# Changing a minibinder against a DUF4625 domain-containing protein

The target is a DUF4625 domain-containing protein from a Bacteroidota bacterium.

Target sequence: MKNTLKTLLIATLIISLSACKDDESTPEPPAVNFLFADPISEKAYGFGDTVHINGVITFDNELHGYELNIHSEHFDSTVHTVHNHEDGKTIHVHSHWVNDLTHHTDMTLTIDALTDHDGTKGTKVIHFHCHPM

Starting binder: QQRRLRRLRRRARARLFEILELRFELLILRRQQQGQQPYTTQEEFQEEMQQLEQQLQEIEQANEEQMRQLMQQFNQEIRQNRQQIRQLRRQQQ

Predicted starting complex, target first:
Amino acid sequence: MKNTLKTLLIATLIISLSACKDDESTPEPPAVNFLFADPISEKAYGFGDTVHINGVITFDNELHGYELNIHSEHFDSTVHTVHNHEDGKTIHVHSHWVNDLTHHTDMTLTIDALTDHDGTKGTKVIHFHCHPM
Amino acid sequence: QQRRLRRLRRRARARLFEILELRFELLILRRQQQGQQPYTTQEEFQEEMQQLEQQLQEIEQANEEQMRQLMQQFNQEIRQNRQQIRQLRRQQQ
Repeated sequence: MKNTLKTLLIATLIISLSACKDDESTPEPPAVNFLFADPISEKAYGFGDTVHINGVITFDNELHGYELNIHSEHFDSTVHTVHNHEDGKTIHVHSHWVNDLTHHTDMTLTIDALTDHDGTKGTKVIHFHCHPM
Repeated sequence: QQRRLRRLRRRARARLFEILELRFELLILRRQQQGQQPYTTQEEFQEEMQQLEQQLQEIEQANEEQMRQLMQQFNQEIRQNRQQIRQLRRQQQ
């Protein structure tokens, strides 16, 4: 009957799932590498706590600085900004911000590493949380 | 070809940076659980940076077969560290 034939066809589809592809025609672009020891993802900070930002950025070509922003989602505002203009293949990032916010908020730390002068960049995003008093 | 080796080196460096971030995350989560200092010191960061420099040099000197072995080791450590982080976060919930 009709249902018996449908049952037998399932086993033949496994081979087609291995259709992969190896596309060597497109060169892989150089990658910016980020290593941040602080803040760790999803860490919670109380009122008066210091948010330490400790990390390093590397690139195969020369970096032309970085831009760093801490944004509060609840207040929809930037609470900390760093503009760095250091050139090099390795740039250390050391900064801090003290939580003085008066409401619970999700926080977004964004680090943009500048790889040339026309706005090309690598981006790292770290999420954390702040609590009020 | 040399393009493939350059691509493998780039991927290996990315894995290595991820491993070190996961190690720092584990350190901080364990300190939080024990009521200890919940951030890294400059000395700890510098010690890890010295190890990073040595491992980056190893990546730059590796041939393709050595690179594939390094990638397997890095991927295994990433999986193990991510599992430990998930366990610690569940315990601290």

Every structure and binding outcome here is a prediction from a modeled interface, not a measurement.

## F17Y/Y39R

What happens when F17Y adds a hydroxyl in the binder's first helix and Y39R puts a charge in the following loop?

Result: Predicted affinity falls sharply. Y17 keeps the packing against target N33, L35 and T58 and adds a hydrogen bond to T58. R39 likewise keeps target H52 and adds a hydrogen bond. But the binder shifts, and its T40 and F45 lose contacts with target D38 and V56, respectively. Extra hydrogen bonds need not improve the overall fit.

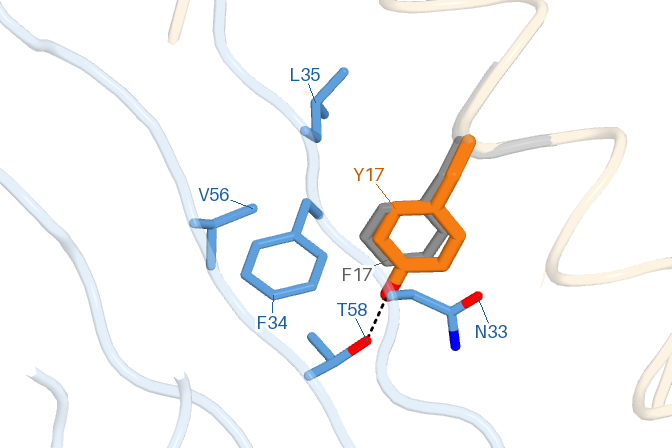
F17Y, with the old side chain gray, the new one orange, and target residues including N33, L35 and T58 blue. These views use one predicted model apiece and draw its polar contacts as dashes; a bond that most other predictions lack is treated as absent in the text.

## Q32A/R89T

How does the binder fare with shorter side chains in helices 1 and 3, through Q32A/R89T?

Result: Predicted affinity is much lower, and the variant cannot be placed reliably. Binder Q32 only grazes target I40 and K43, whereas R89 hydrogen-bonds to the backbone of target S41. Threonine probably lacks that reach, though either change could contribute.

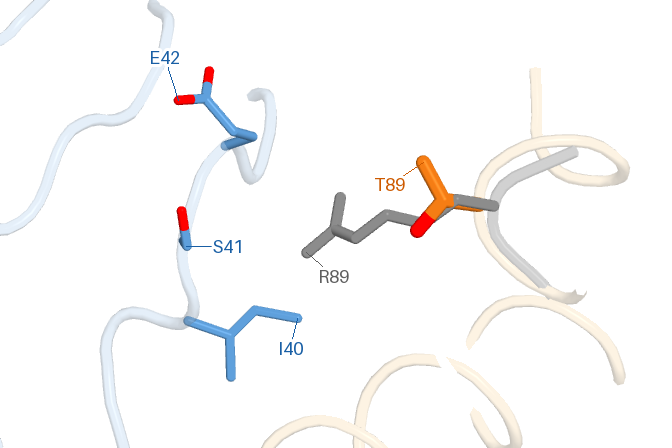
R89T laid onto the earlier pose, beside target I40, S41 and E42.

## P38K/Y39N

What follows from P38K/Y39N, two neighboring changes in the binder's loop?

Result: The pair is computed to be strongly unfavorable, with no dependable pose. Originally, P38's backbone hydrogen-bonds to target K43 and Y39 rests against target H52. Removing both a rigid proline and an aromatic ring may loosen the loop.

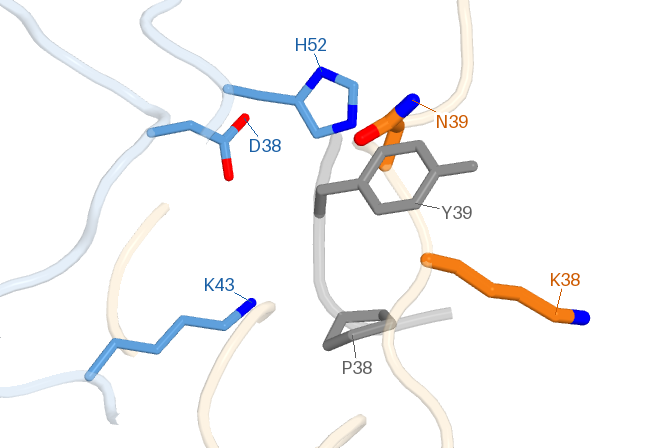
P38K/Y39N overlaid on the earlier pose, with target D38, K43 and H52.

## R10E/R11K

In helix 1, R10E/R11K reverses one charge and preserves another. Which way does the prediction move?

Result: Predicted affinity falls. Binder R10 contacts target E28 and A31 and hydrogen-bonds to the backbone of P29. E10 loses these interactions and sits near target D60, suggesting repulsion between acids. Neither R11 nor K11 makes a lasting contact.

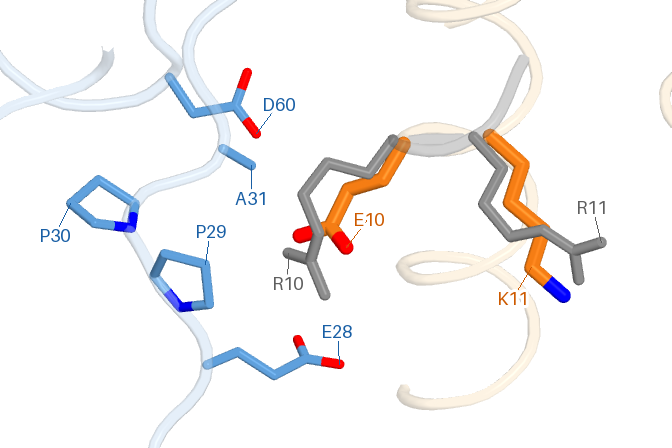
R10E/R11K near target E28, P29, A31 and D60.

## R10Y/E21D

What does helix 1 make of a ring and a shorter acid, R10Y/E21D?

Result: Predicted affinity falls steeply, and no reliable pose emerges. Binder E21 lies against target L35 and F36, hydrogen-bonds to F36's backbone and forms a salt bridge with K124. Aspartate may be too short for this, while Y10 removes a positive charge near target E28. The effects cannot be separated.

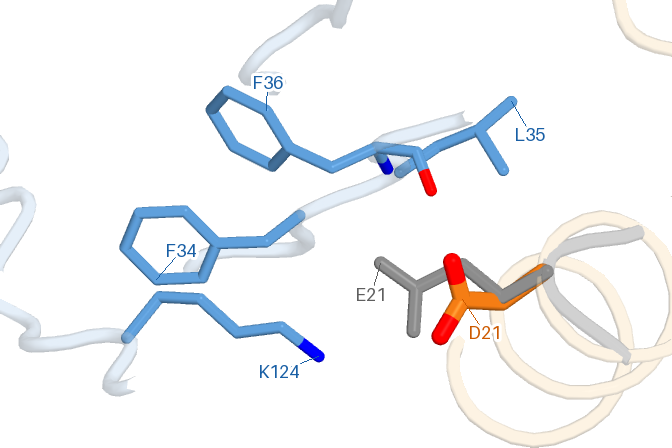
E21D superimposed on the earlier pose, with target L35, F36 and K124.

## Q66E/Q83R

Does it matter if Q66E/Q83R adds opposite charges to helix 3?

Result: Predicted affinity is about the same, and the starting binder remains the best design so far. Neither position steadily contacts the target before or after, which probably explains the tolerance. A shift brings binder M49 against target L35 without evident benefit.

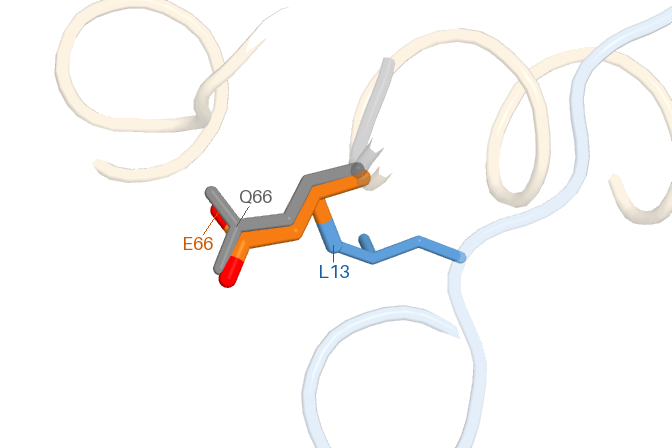
Q66E with target L13, the old binder laid onto the new pose.

## Q32Y/L52A

What if Q32Y/L52A adds bulk to helix 1 and trims helix 2?

Result: Predicted affinity hardly moves, and the pair is not kept. Binder Q32's glancing contacts with target I40 and K43 disappear, as does L52's with target L35. Binder R7 and R10 leave target E28, but R10 gains a salt bridge to target D60, perhaps compensating.

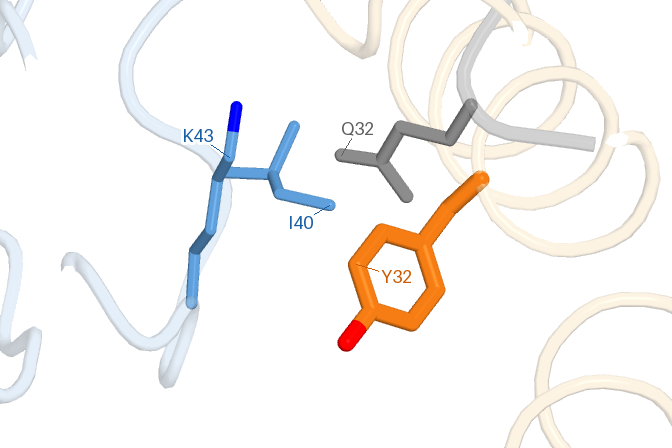
Q32Y beside target I40 and K43.

## E25Q/Y39L

E25Q/Y39L neutralizes an acid in helix 1 and puts leucine in the loop. What would you expect?

Result: Predicted affinity is lower. Q25 still meets target I40, but L39 loses target H52 and only brushes D38. In the shifted pose, binder E21 loses target L35 and F36, and binder L29 loses I40. Leucine may be a poor substitute for a flat ring against histidine.

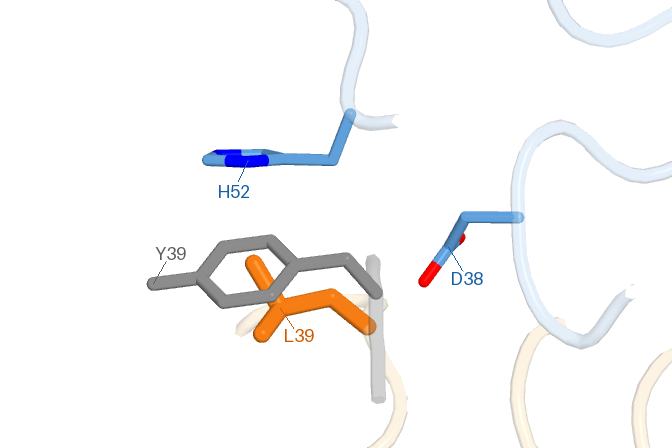
Y39L with target D38 and H52.

## F24L/T40V

How much do a ring in helix 1 and a hydroxyl in the loop matter when F24L/T40V removes them?

Result: Predicted affinity is essentially unchanged, and neither change is carried forward. L24 covers target L35 and A37 as F24 does. V40 keeps target A37 but loses threonine's hydrogen bonds to D38. Preserved nonpolar packing may suffice, although the shifted binder also gains contacts, including a salt bridge from its R10 to target D60.

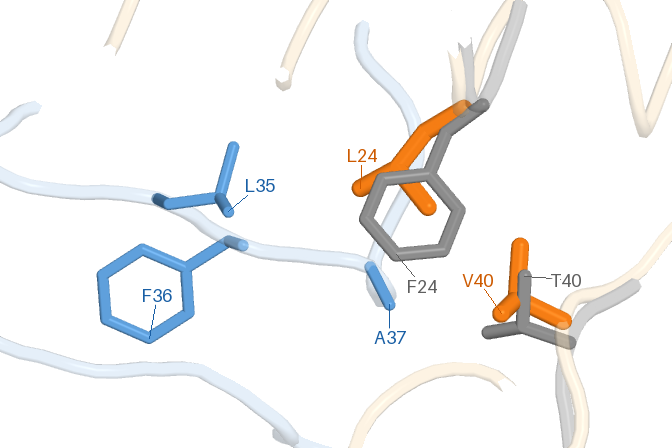
F24L/T40V near target L35, F36 and A37, with the old binder laid onto the new pose.

## Q32E/M49L

What comes of Q32E/M49L, an acid in helix 1 and a branched side chain in helix 2?

Result: Predicted affinity rises, making this the best design so far. E32 turns a marginal contact into a salt bridge with target K43, while L49 retains methionine's contact with target V56. Charge pairing is a plausible reason, but neither change is isolated, and the new pose also brings binder R11, Q42 and F45 to target P29, H94 and L35, respectively. Both changes carry forward.

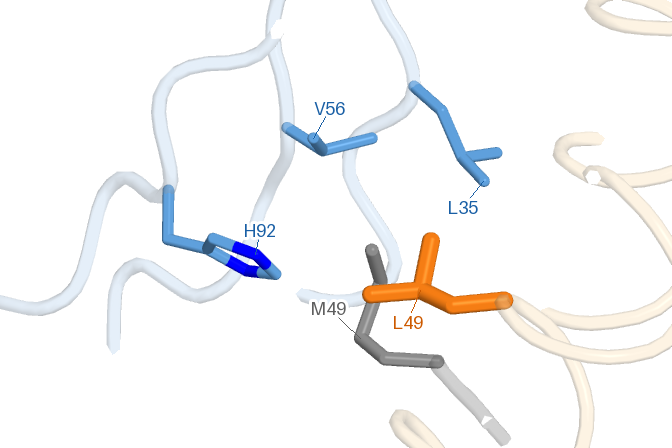
M49L among target L35, V56 and H92.

## T40V/E47Q

On this new background, what does T40V/E47Q do in the loop and helix 2?

Result: The pair is computed to be roughly neutral and is set aside. V40 keeps its packing with target A37 and its backbone hydrogen bond to D38, losing the side-chain bond. Binder position 47 has no steady contact either way. Again, the threonine hydroxyl appears dispensable.

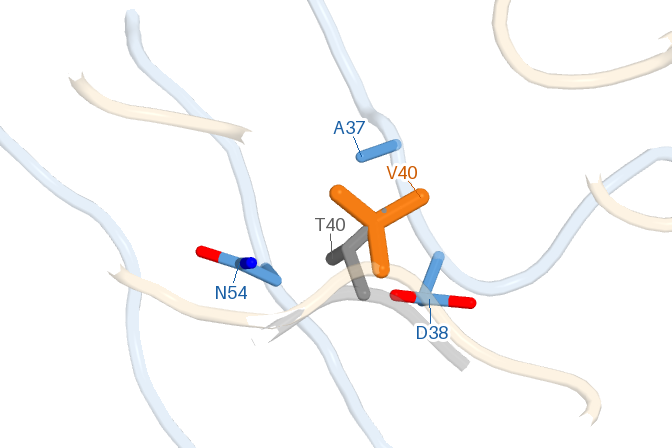
T40V beside target A37, D38 and N54.

## R4K/L29Q

How does helix 1 respond to R4K/L29Q, which keeps a charge and makes a nonpolar site polar?

Result: Predicted affinity falls. Binder L29 sits against target I40, which Q29 scarcely reaches, while position 4 has no stable contact in either form. A polar amide probably suits isoleucine less well. Binder R89 also loses its hydrogen bond to target S41, which may contribute.

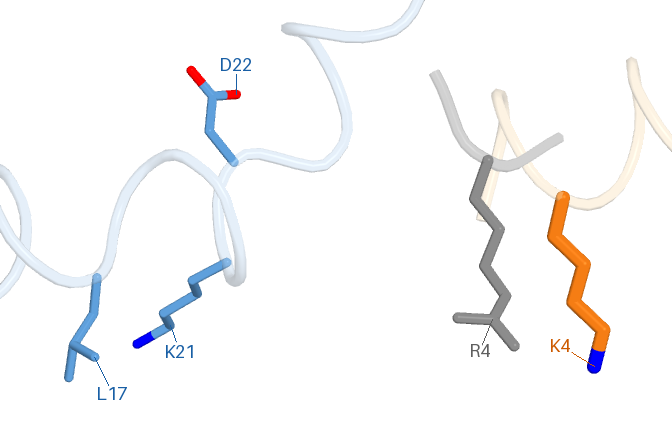
R4K with target L17, K21 and D22.

## E21D/E25M

What if E21D/E25M shortens one acid in helix 1 and makes another nonpolar?

Result: Predicted affinity is far lower, with no trustworthy placement. In the best design so far, E21 pairs with target K124 and E25 lies against target I40. Both variants containing D21 fare badly, suggesting that glutamate's reach matters, though each carries a second change.

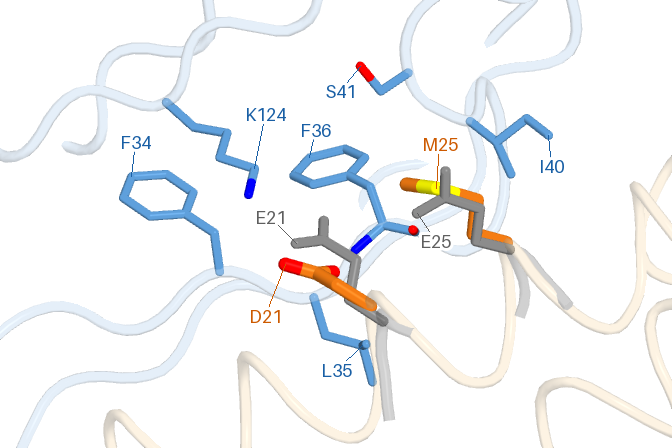
E21D/E25M laid onto the earlier pose, near target L35, F36, I40 and K124.

## A14D/I28R

A14D/I28R places charges at two nonpolar sites in helix 1. What follows?

Result: These changes are computed to be highly unfavorable, leaving the pose uncertain. Binder A14 lightly touches target N33, and I28 nestles against target I40. Either new charge might have to shed water without finding a partner, and the larger side chains may crowd the interface.

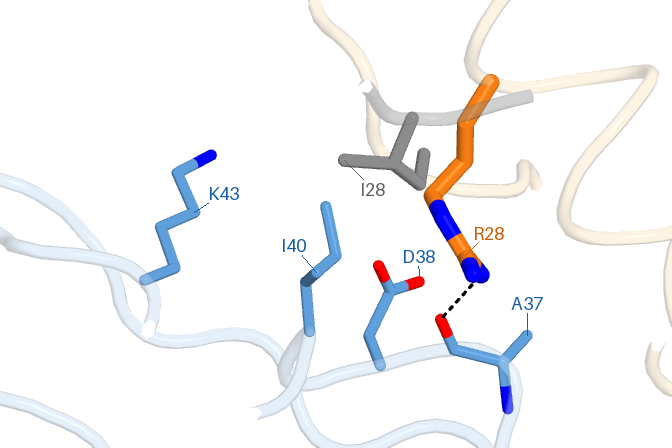
I28R with target A37, D38, I40 and K43.

## R11E/E32F

Where does R11E/E32F lead, with a charge reversal and a new ring in helix 1?

Result: Predicted affinity falls a long way. Binder R11 now contacts target D22, T26 and P29, forming a salt bridge with D22, while E32 pairs with target K43. Neither replacement holds a steady contact. Losing attachments toward both ends of the helix likely explains the drop.

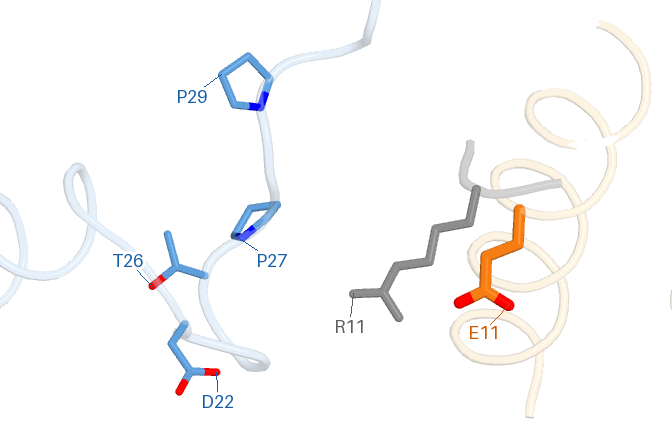
R11E near target D22, T26 and P29.

## R11Y/L49M

What happens when R11Y/L49M puts a ring in helix 1 and restores methionine in helix 2?

Result: Predicted affinity is higher, and this variant becomes the best design so far. Y11 gives up target D22 and T26 but packs against L13 and P29. M49 reaches target L35 and H92 as well as V56, leucine's sole partner. Broader packing may outweigh the lost salt bridge, though neither change can claim the gain alone.

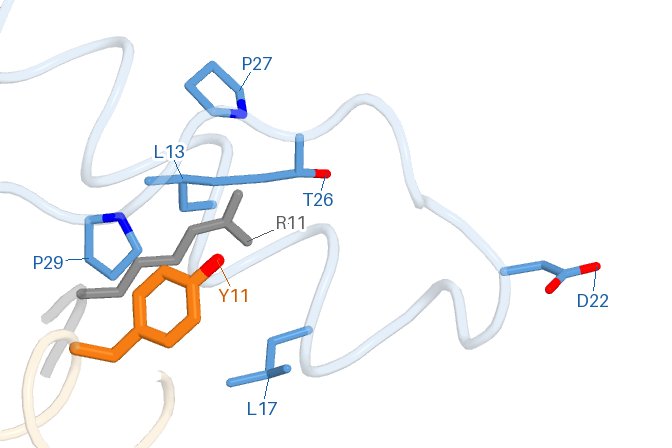
R11Y with target residues including L13, D22, T26 and P29.

## Y39Q/Q42E

What is the effect of Y39Q/Q42E, an amide in the loop and an acid in helix 2?

Result: Predicted affinity falls sharply. Q39 loses target H52 and merely skims D38, I40 and K43. Binder position 42 stays marginal near target N54. As the pose moves, binder E21 loses target L35 and F36. Every variant replacing Y39 fares worse, pointing to its ring as a support for the loop.

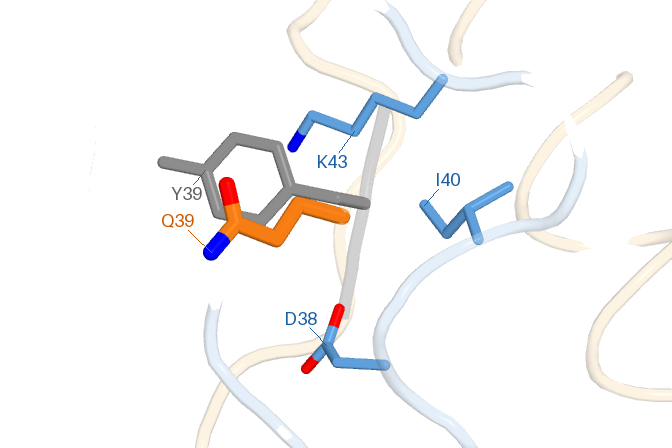
Y39Q beside target D38, I40 and K43, with the old binder overlaid on the new pose.

## Q72R/R89Q

Does arginine's location in helix 3 matter when Q72R/R89Q moves it?

Result: The exchange is computed to be unfavorable. Binder position 72 makes no lasting contact either way, while Q89 loses arginine's hydrogen bond to the backbone of target S41. As with threonine, the shorter side chain probably cannot reach.

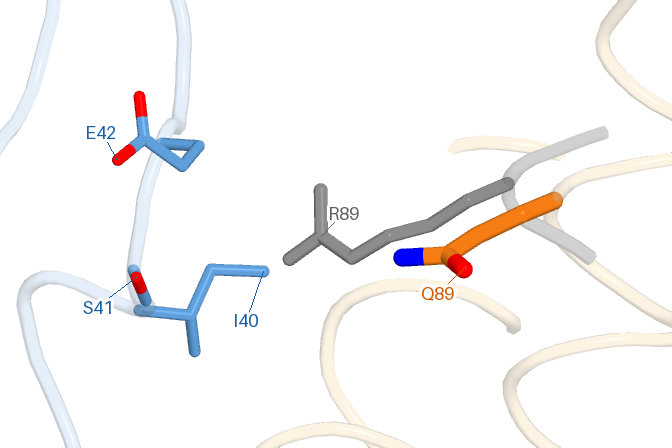
R89Q near target I40, S41 and E42.

## Y11F/L20K

What if Y11F/L20K removes a hydroxyl and adds a charge in helix 1?

Result: Predicted affinity is much lower. The binder adopts a different pose, in which F11 lacks tyrosine's contacts with target L13 and P29. K20 abandons leucine's partner, target L35, for A37 and a salt bridge with D38. Lysine may disrupt the nonpolar fit, although the missing hydroxyl could also matter.

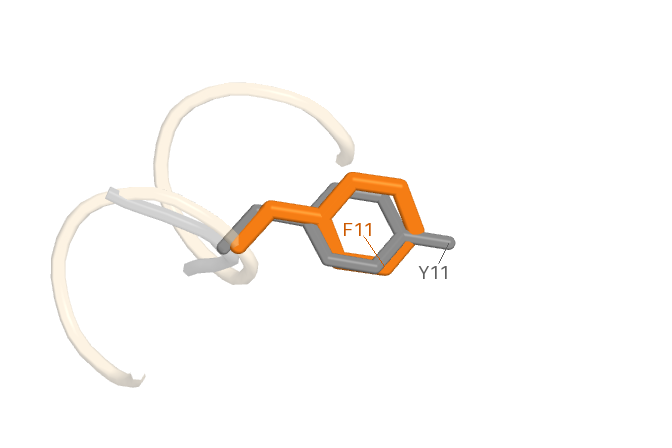
Y11F with the old binder laid onto the new pose and no target residue close enough to draw.

## What the target wants from a binder

The best design overall comes from the R11Y/L49M variant. It differs from the start by R11Y/Q32E, and its predicted affinity is much higher, with a confidently modeled interface.

Final binder: QQRRLRRLRRYARARLFEILELRFELLILRREQQGQQPYTTQEEFQEEMQQLEQQLQEIEQANEEQMRQLMQQFNQEIRQNRQQIRQLRRQQQ

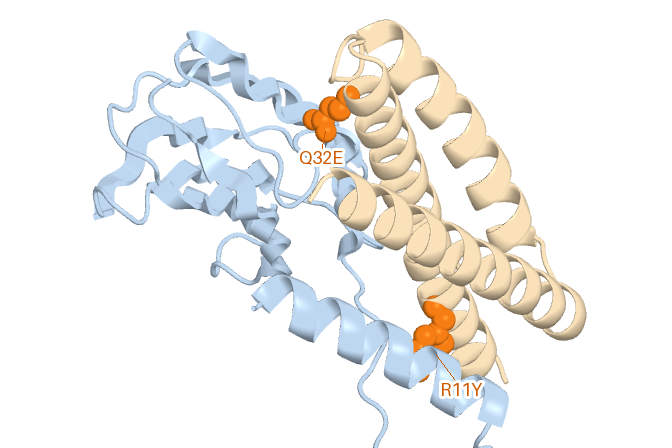
The final complex, with the target pale blue, the binder pale orange and side chains that differ from the start as orange spheres.

The predictions favor a largely nonpolar face on helix 1: binder F17, L20 and F24 around target L35, and I28 and L29 against target I40. Helix 2 extends this surface with F45 at target A37 and M49 at target L35, V56 and H92. Tyrosine is favored at binder 11, against target L13 and P29, and at binder 39, against target H52.

Around that packing, the predictions favor long charged side chains: binder E21 and E32 for target K124 and K43, binder R7, R10 and R13 for target E28 and D60, and binder R89 for the backbone of target S41. Leucine at binder 24 and valine at 40 appear tolerated.

Because the changes come in pairs, each preference is an inference. With that caution, the predictions favor avoiding acids at binder 10, 11 and 14, charged or polar replacements at 20, 28 and 29, shorter side chains at 21 and 89, and loss of the ring at 39.